# Mutating a minibinder against a glyoxalase-like domain-containing protein

Start with the tryptophan that sits one helical turn from a second tryptophan and one turn from a phenylalanine. It marks an aromatic stretch of the target, a glyoxalase-like domain-containing protein, with acidic residues and small polar side chains nearby.

Target sequence: MSEQWSLTVDCARPRELAVFWCLALGYVPAAPPEGFATWEAWQTHFKVPEDEWDDGAFIEDPDGVQPGVSFLKVPEPKVVKNRMHFDIRVGGGRQEPSEMRWPQVQAVVDKLVAAGGTLLRVDESNGTPDHLTMADPEGNEFDVL

Starting 63-residue minibinder: MRRKYTLRAFDADTGEEYDITDIHLTPRLRNRILQAAYSSPQKAYVLYTDEDGKRVLIVVEHE

Structure prediction before any mutation:
Amino acid sequence: MSEQWSLTVDCARPRELAVFWCLALGYVPAAPPEGFATWEAWQTHFKVPEDEWDDGAFIEDPDGVQPGVSFLKVPEPKVVKNRMHFDIRVGGGRQEPSEMRWPQVQAVVDKLVAAGGTLLRVDESNGTPDHLTMADPEGNEFDVL
Amino acid sequence: MRRKYTLRAFDADTGEEYDITDIHLTPRLRNRILQAAYSSPQKAYVLYTDEDGKRVLIVVEHE
């Protein structure tokens, strides 16, 4: 039996980074727990200091299938390459040829660049494009394939 | 899908229940609680050491 897991992304600006990753993953901001109409109501109820309200964000798969991702403000800036990264698998079937997927991959990359991501390089395998390497708005590298 | 849940806090060593609203839900602790609430179908536990060195158990229960 496998263990349950989830992901936390340490960052400087959790709310802004969460918006980018909702777009990248097709995720939505997590709703507050039942009984609270807003996150502000939840935070007020639990006496969370207002200056800590924006120090976290949580996003979820609207279909409830894939794990949630959270963003946590940390004081340390990113100074080296991230040692873990997402692979964003664009489009349809896992069995489709790369040339059928490539226009969809390009469209996703264009959308993410417009949202503040950076295209770093096109990575090739045997002389043909295999995936694109991007950075999110805080410089965290990830692949689109 | 939103799920109703409760948070209760206990001294992990003595079992004394604390008023949950007296617990400082730091960003790191909130992160752990919310991750547990959204990933667990019924019940989850978060064990941590507070600023005073006390071991605290947060229990997350879904309905």
């Amino acid at each position: 039996m496998s263990e349950q897991w989830s992901l936390t992304v340490d960052c400087a600006r959790p709310r802004e980074l969460a918006v980018f990753w909702c777009l990248a993953l097709g995720y939505v901001p997590a709703a507050p727990p039942e009984g609270f109409a807003t996150w502000e109501a939840w935070q007020t109820h639990f006496k969370v200091p207002e200056d800590e309200w924006d120090d976290g964000a949580f996003i979820e798969d609207p279909d409830g299938v894939q794990p949630g991702v959270s963003f946590l403000k940390v004081p340390e800036p990113k100074v080296v390459k991230n040692r873990m990264h997402f692979d964003i698998r664009v489009g349809g079937g896992r069995q489709e040829p790369s040339e059928m997927r490539w226009p969809q991959v390009q469209a996703v990359v264009d959308k993410l660049v417009a949202a503040g991501g950076t295209l770093l390089r096109v990575d090739e395998s045997n002389g043909t494009p295999d995936h694109l390497t991007m950075a999110d708005p805080e410089g965290n590298e990830f692949d689109v394939l | 899908m939103r799920r109703k849940y409760t948070l209760r806090a206990f001294d992990a060593d003595t079992g004394e229940e604390y008023d949950i609203t007296d617990i400082h839900l730091t960003p790191r602790l909130r992160n752990r609680i919310l991750q547990a609430a959204y990933s667990s179908p019924q019940k989850a536990y978060v064990l941590y050491t507070d600023e005073d060195g006390k071991r605290v158990l947060i229990v997350v229960e879904h309905e």

All structures and outcomes here are computed predictions, and none has been confirmed by experiment. Mutations always refer to the binder, and each round is compared with the baseline, the best design so far.

## Round 1: P27R/R30K

In the binder's helix, P27 rests against target E52 and D55, while R30 lies against target W42 and V48 and hydrogen bonds to the E52 backbone. Introduced together, P27R/R30K gives a predicted affinity that is compromised. No reliable bound arrangement emerges, so contacts cannot explain the loss.

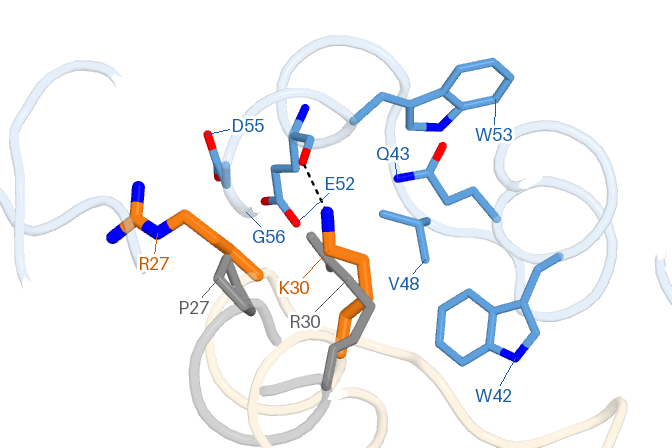
P27R/R30K near target W42, V48, E52 and D55, with old side chains gray, new ones orange and target residues blue. Only one of the repeated predictions is pictured each time, with dashes for its possible hydrogen bonds; some don't hold up in repeat predictions, and the text doesn't count them.

## Round 2: L7M/P27L

Binder L7, on a strand, touches target F46, and P27 meets target E52 and D55. The L7M/P27L variant's affinity is estimated to be lower than the baseline's. The modelled complex is too uncertain to interpret, and neither mutation can be blamed alone.

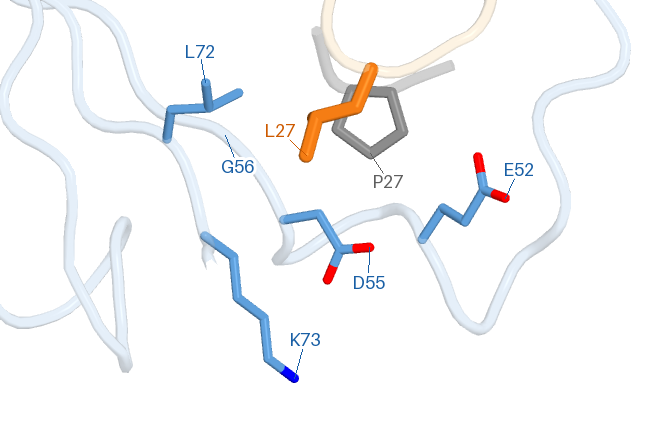
P27L near target E52, D55 and L72.

## Round 3: Y38F

Y38, on the binder's helix, contacts target A30 and F58 and hydrogen bonds to the A31 backbone. The predicted affinity conferred by Y38F exceeds the baseline's, so it is carried forward. The ring loses the hydrogen bond, keeps its packing and adds target W39. This largely nonpolar patch probably suits a ring without a hydroxyl, which is costly to bury.

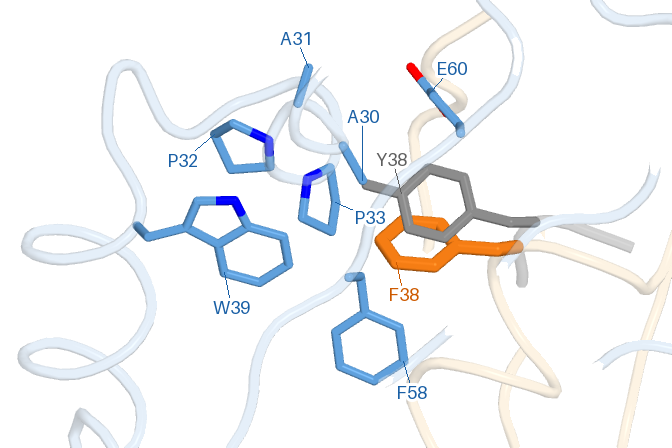
Y38F among target A30, A31, W39 and F58.

## Round 4: L7V/L34F

Binder L7 touches target F46, and helical L34 nestles among target W39, W42 and F58. Modelled binding after L7V/L34F is worse than the baseline's. The binder cannot be placed with confidence. Phenylalanine may crowd the aromatic cluster, or valine may fall short of F46.

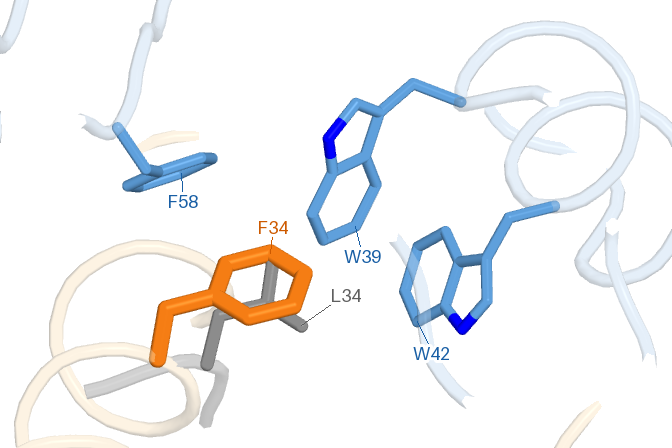
L34F beside target W39, W42 and F58.

## Round 5: R28V

Binder R28 leans from the helix onto target L72. R28V is predicted to render the binder less potent at binding. Valine only grazes L72, and binder H24 loses target P49. Shorter reach is a likely cause, perhaps along with valine's weak helix preference.

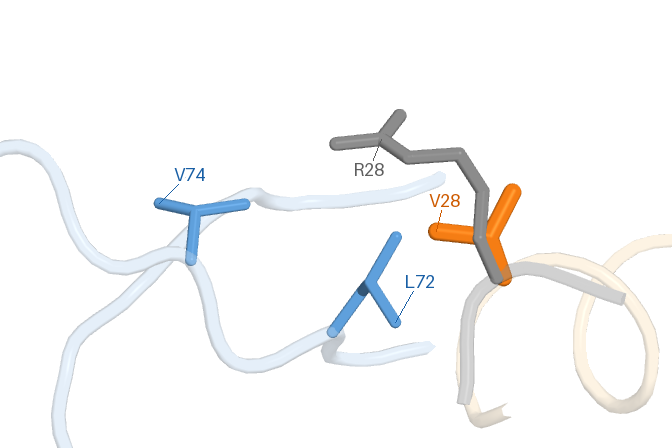
R28V near target L72 and V74.

## Round 6: Q35N/P41V

Helical Q35 hydrogen bonds to target S6, T8 and S70 and touches F58, while binder loop residue P41 has no steady partner. As a result of Q35N/P41V, predicted affinity increases, and both mutations are kept.

N35 bonds to target T8 and S70, and V41 meets target Q4. Binder S40 also gains a bond to Q4, while binder L34 and F38 reach target P33. The shorter amide may let the helix settle closer, but the two mutations share the credit.

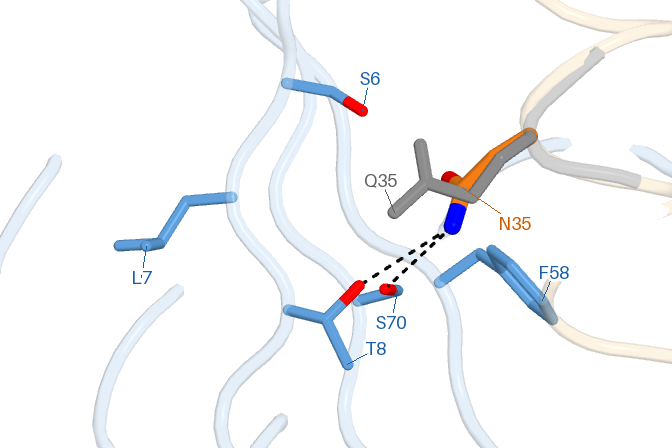
Q35N near target S6, T8, F58 and S70.

## Round 7: H24R/L25M

In the loop before the binder's helix, H24 touches target P49 and hydrogen bonds to E52, while L25 contacts target F46. Introducing H24R/L25M leaves computed affinity about the same, so the baseline stays. R24 forms a salt bridge with E52 as binder R30 loses its own, and M25 retains F46. The charge pairing may simply change hands.

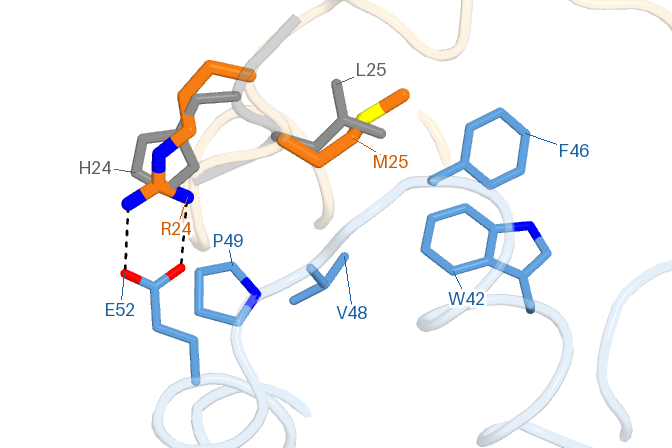
H24R/L25M near target F46, P49 and E52.

## Round 8: R30M

Binder R30 lies against target W42 and V48, holding E52 through both a backbone hydrogen bond and a salt bridge. The R30M variant's affinity is estimated to be far lower than the baseline's. Methionine keeps only W42. It can mimic arginine's hydrocarbon stem, but the charged, hydrogen-bonding tip appears to matter greatly.

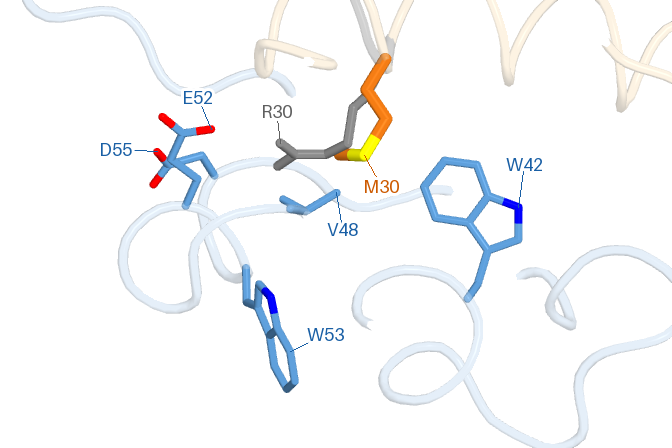
R30M near target W42, V48 and E52.

## Round 9: A37I/S40D

Binder A37, in the helix, makes no consistent contact, and S40, in the following loop, hydrogen bonds to target Q4. The predicted affinity conferred by A37I/S40D far exceeds the baseline's, and both are carried forward.

I37 now reaches target P33, while D40 lies against Q4 and makes a backbone hydrogen bond with it. Binder N35 regains target S6 and F58, although binder R30 loses its salt bridge. Covering the nonpolar proline ring plausibly helps, but neither mutation is tested alone.

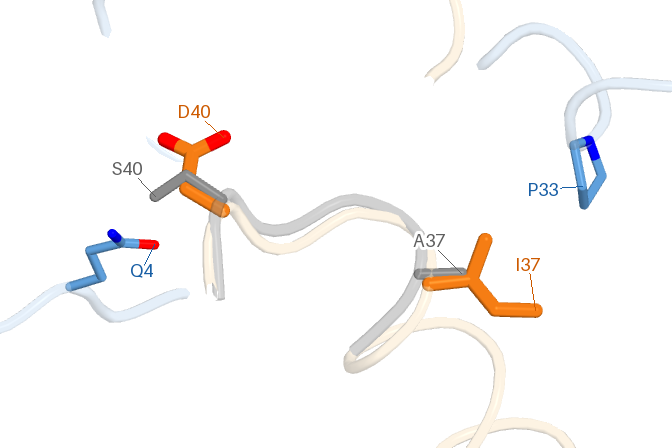
A37I/S40D beside target P33 and Q4.

## Round 10: I23V/H24R

Binder loop residue I23 just brushes target F46, and H24 hydrogen bonds to target E52. Expected binding after I23V/H24R is on par with the baseline, which stays. V23 has no steady contact, and R24 forms a salt bridge with E52, apparently an even trade.

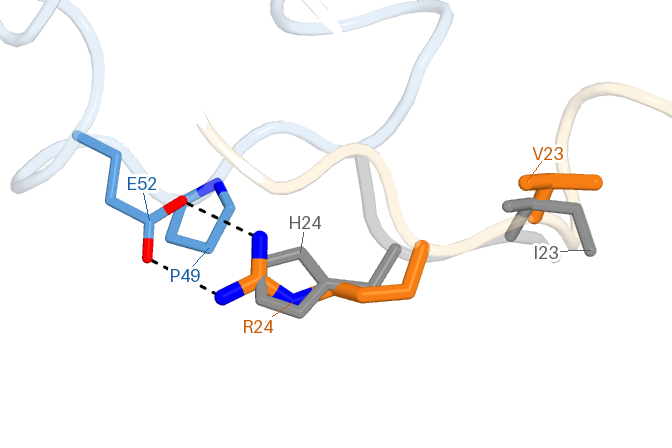
I23V/H24R near target P49 and E52.

## Round 11: L25M

Binder L25 sits against target F46. L25M renders the binder neither more nor less potent in predicted binding and is not kept. Methionine touches target W42 as well as F46, but binder H24 loses its bond to target E52, possibly offsetting the gain.

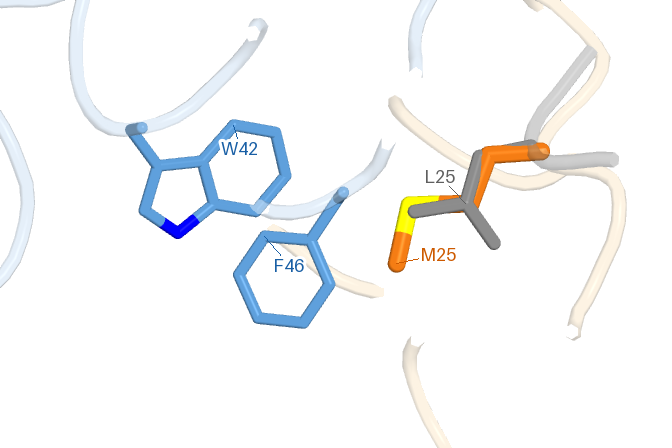
L25M beside target W42 and F46.

## Round 12: L25M/R30M

Binder L25 contacts target F46, while R30 engages target W42, V48 and the E52 backbone. With L25M/R30M, computed affinity decreases. M25 keeps F46, but M30 retains only W42. Since L25M alone is neutral, losing the arginine is the likely cause, even in a baseline where it makes no salt bridge.

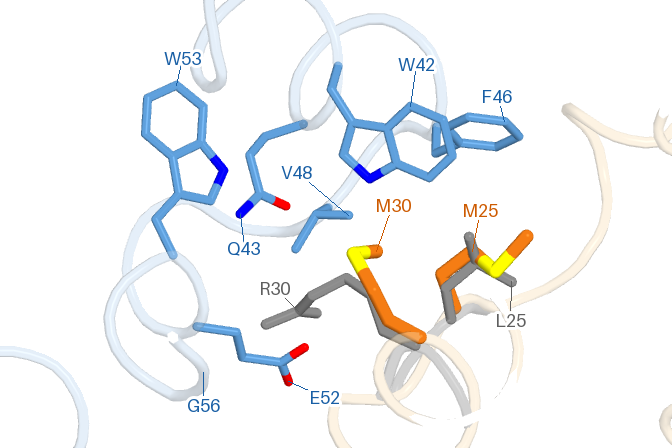
L25M/R30M near target W42, F46, V48 and E52.

## Round 13: Y18L/H24R

Binder loop residue Y18 has no regular target partner, and H24 bonds to target E52. Introduced into the binder, Y18L/H24R gives a predicted affinity that is conserved, leaving the baseline in place. L18 stays out of steady contact, and R24 pairs with E52, so the interface probably changes little.

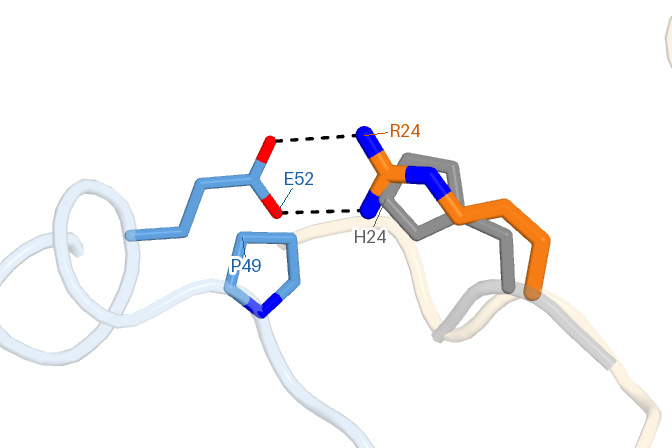
H24R near target P49 and E52.

## Round 14: R3K/L25M

R3, near the binder's N-terminus, skims target E34, and L25 touches target F46. The R3K/L25M variant's affinity is estimated to be close to the baseline's, and neither mutation is kept. Lysine remains marginal to the interface, while M25 repeats the apparent trade of round 11.

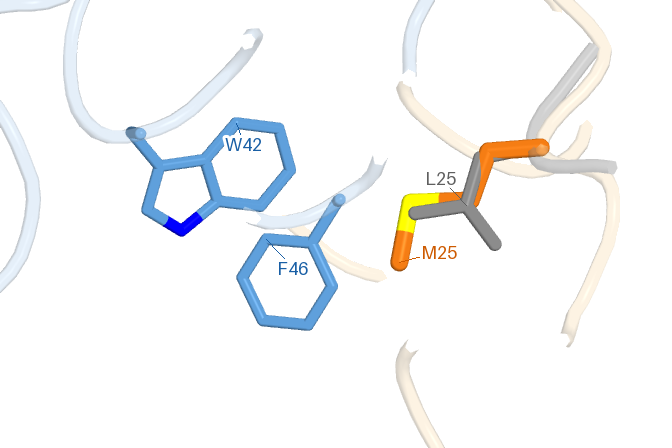
L25M next to target W42 and F46.

## Round 15: I23T/L25I

Binder I23 grazes target F46, while L25 rests against it. The modelled affinity conferred by I23T/L25I trails the baseline's. T23 makes no steady contact, and I25 keeps F46. Elsewhere, binder Y5 loses its hydrogen bond to target W42, and binder D22 its salt bridge with target K47. Added polarity at 23 or altered branching at 25 may shift the loop.

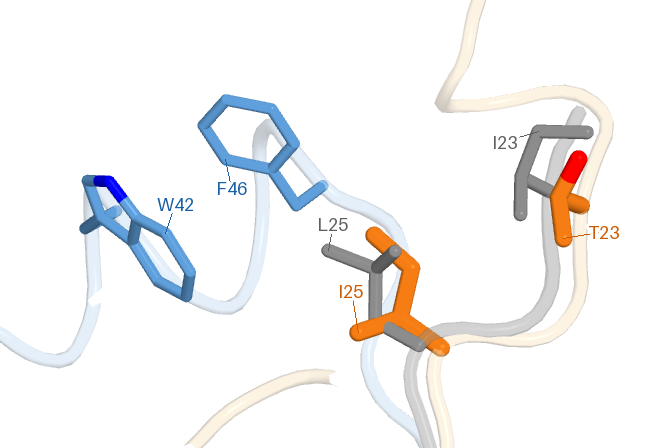
I23T/L25I near target W42 and F46.

## Round 16: R3K

Binder R3 makes only glancing contact with target E34. Predicted binding after R3K is on par with the baseline, so arginine stays. Lysine is just as peripheral and carries the same charge, which likely explains the tie.

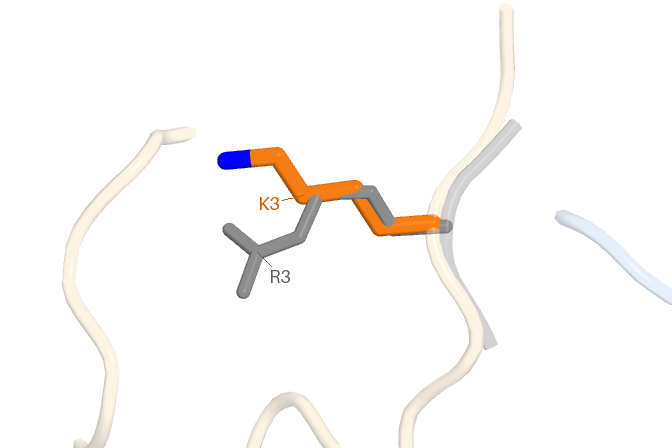
R3K, with no target residue close enough to draw.

## Round 17: H24R

Binder H24 hydrogen bonds to target E52. H24R alone is expected to leave binding potency about the same and is not adopted. The salt bridge forms again, but competition from water may make it worth no more than histidine's bond.

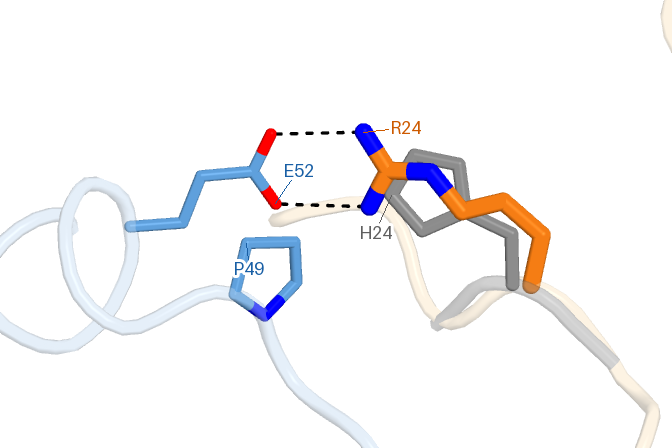
H24R beside target P49 and E52.

## Round 18: P27H/D40Q

Binder P27 touches target D55, and D40 holds target Q4 through packing and a backbone hydrogen bond. As a result of P27H/D40Q, predicted affinity decreases sharply.

Q40 preserves the Q4 contacts, and H27 adds target L72 and K73. However, binder R28 loses L72, and binder Y5 and H24 lose their bonds to target W42 and E52. The larger histidine may displace the helix, though an effect of D40Q cannot be excluded.

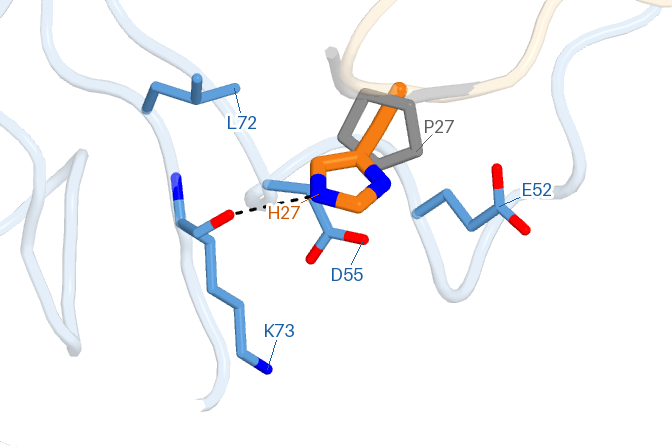
P27H near target E52, D55, L72 and K73.

## The design with Q35N/A37I/Y38F/S40D/P41V

The best design comes from round 9 and includes the mutations of rounds 3 and 6. It is predicted to bind far better than the start, through a confidently modelled interface.

Final sequence: MRRKYTLRAFDADTGEEYDITDIHLTPRLRNRILNAIFSDVQKAYVLYTDEDGKRVLIVVEHE

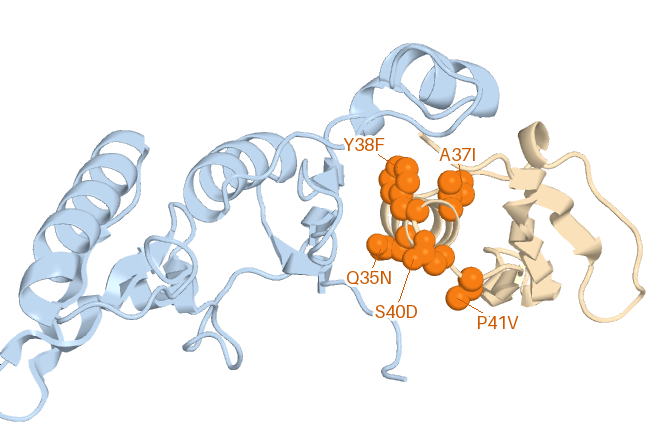
The whole final complex, with the target pale blue, the binder pale orange and side chains that differ from the start as orange spheres.

## What this target wants

The predictions favor a helix with a nonpolar face: binder L34 and F38 against target P33, W39 and F58, with binder I37 also covering P33. Small amides at binder 31 and 35 suit the hydroxyls of target S6, T8 and S70, while binder D40 meets target Q4.

The clearest predicted need is arginine at binder 30, spanning target W42 and the E52 backbone. Binder 28 appears to need enough reach for target L72, and binder L7, I20 and L25 supply aliphatic cover for target F46. Lysine at binder 3, arginine at 24 and methionine at 25 are tolerated without predicted gain.

The predictions disfavor methionine at binder 30, valine at 28 and a ring hydroxyl at 38. They also suggest keeping binder P27, L7 and L34 and avoiding I23T/L25I, although that evidence comes only from paired mutations.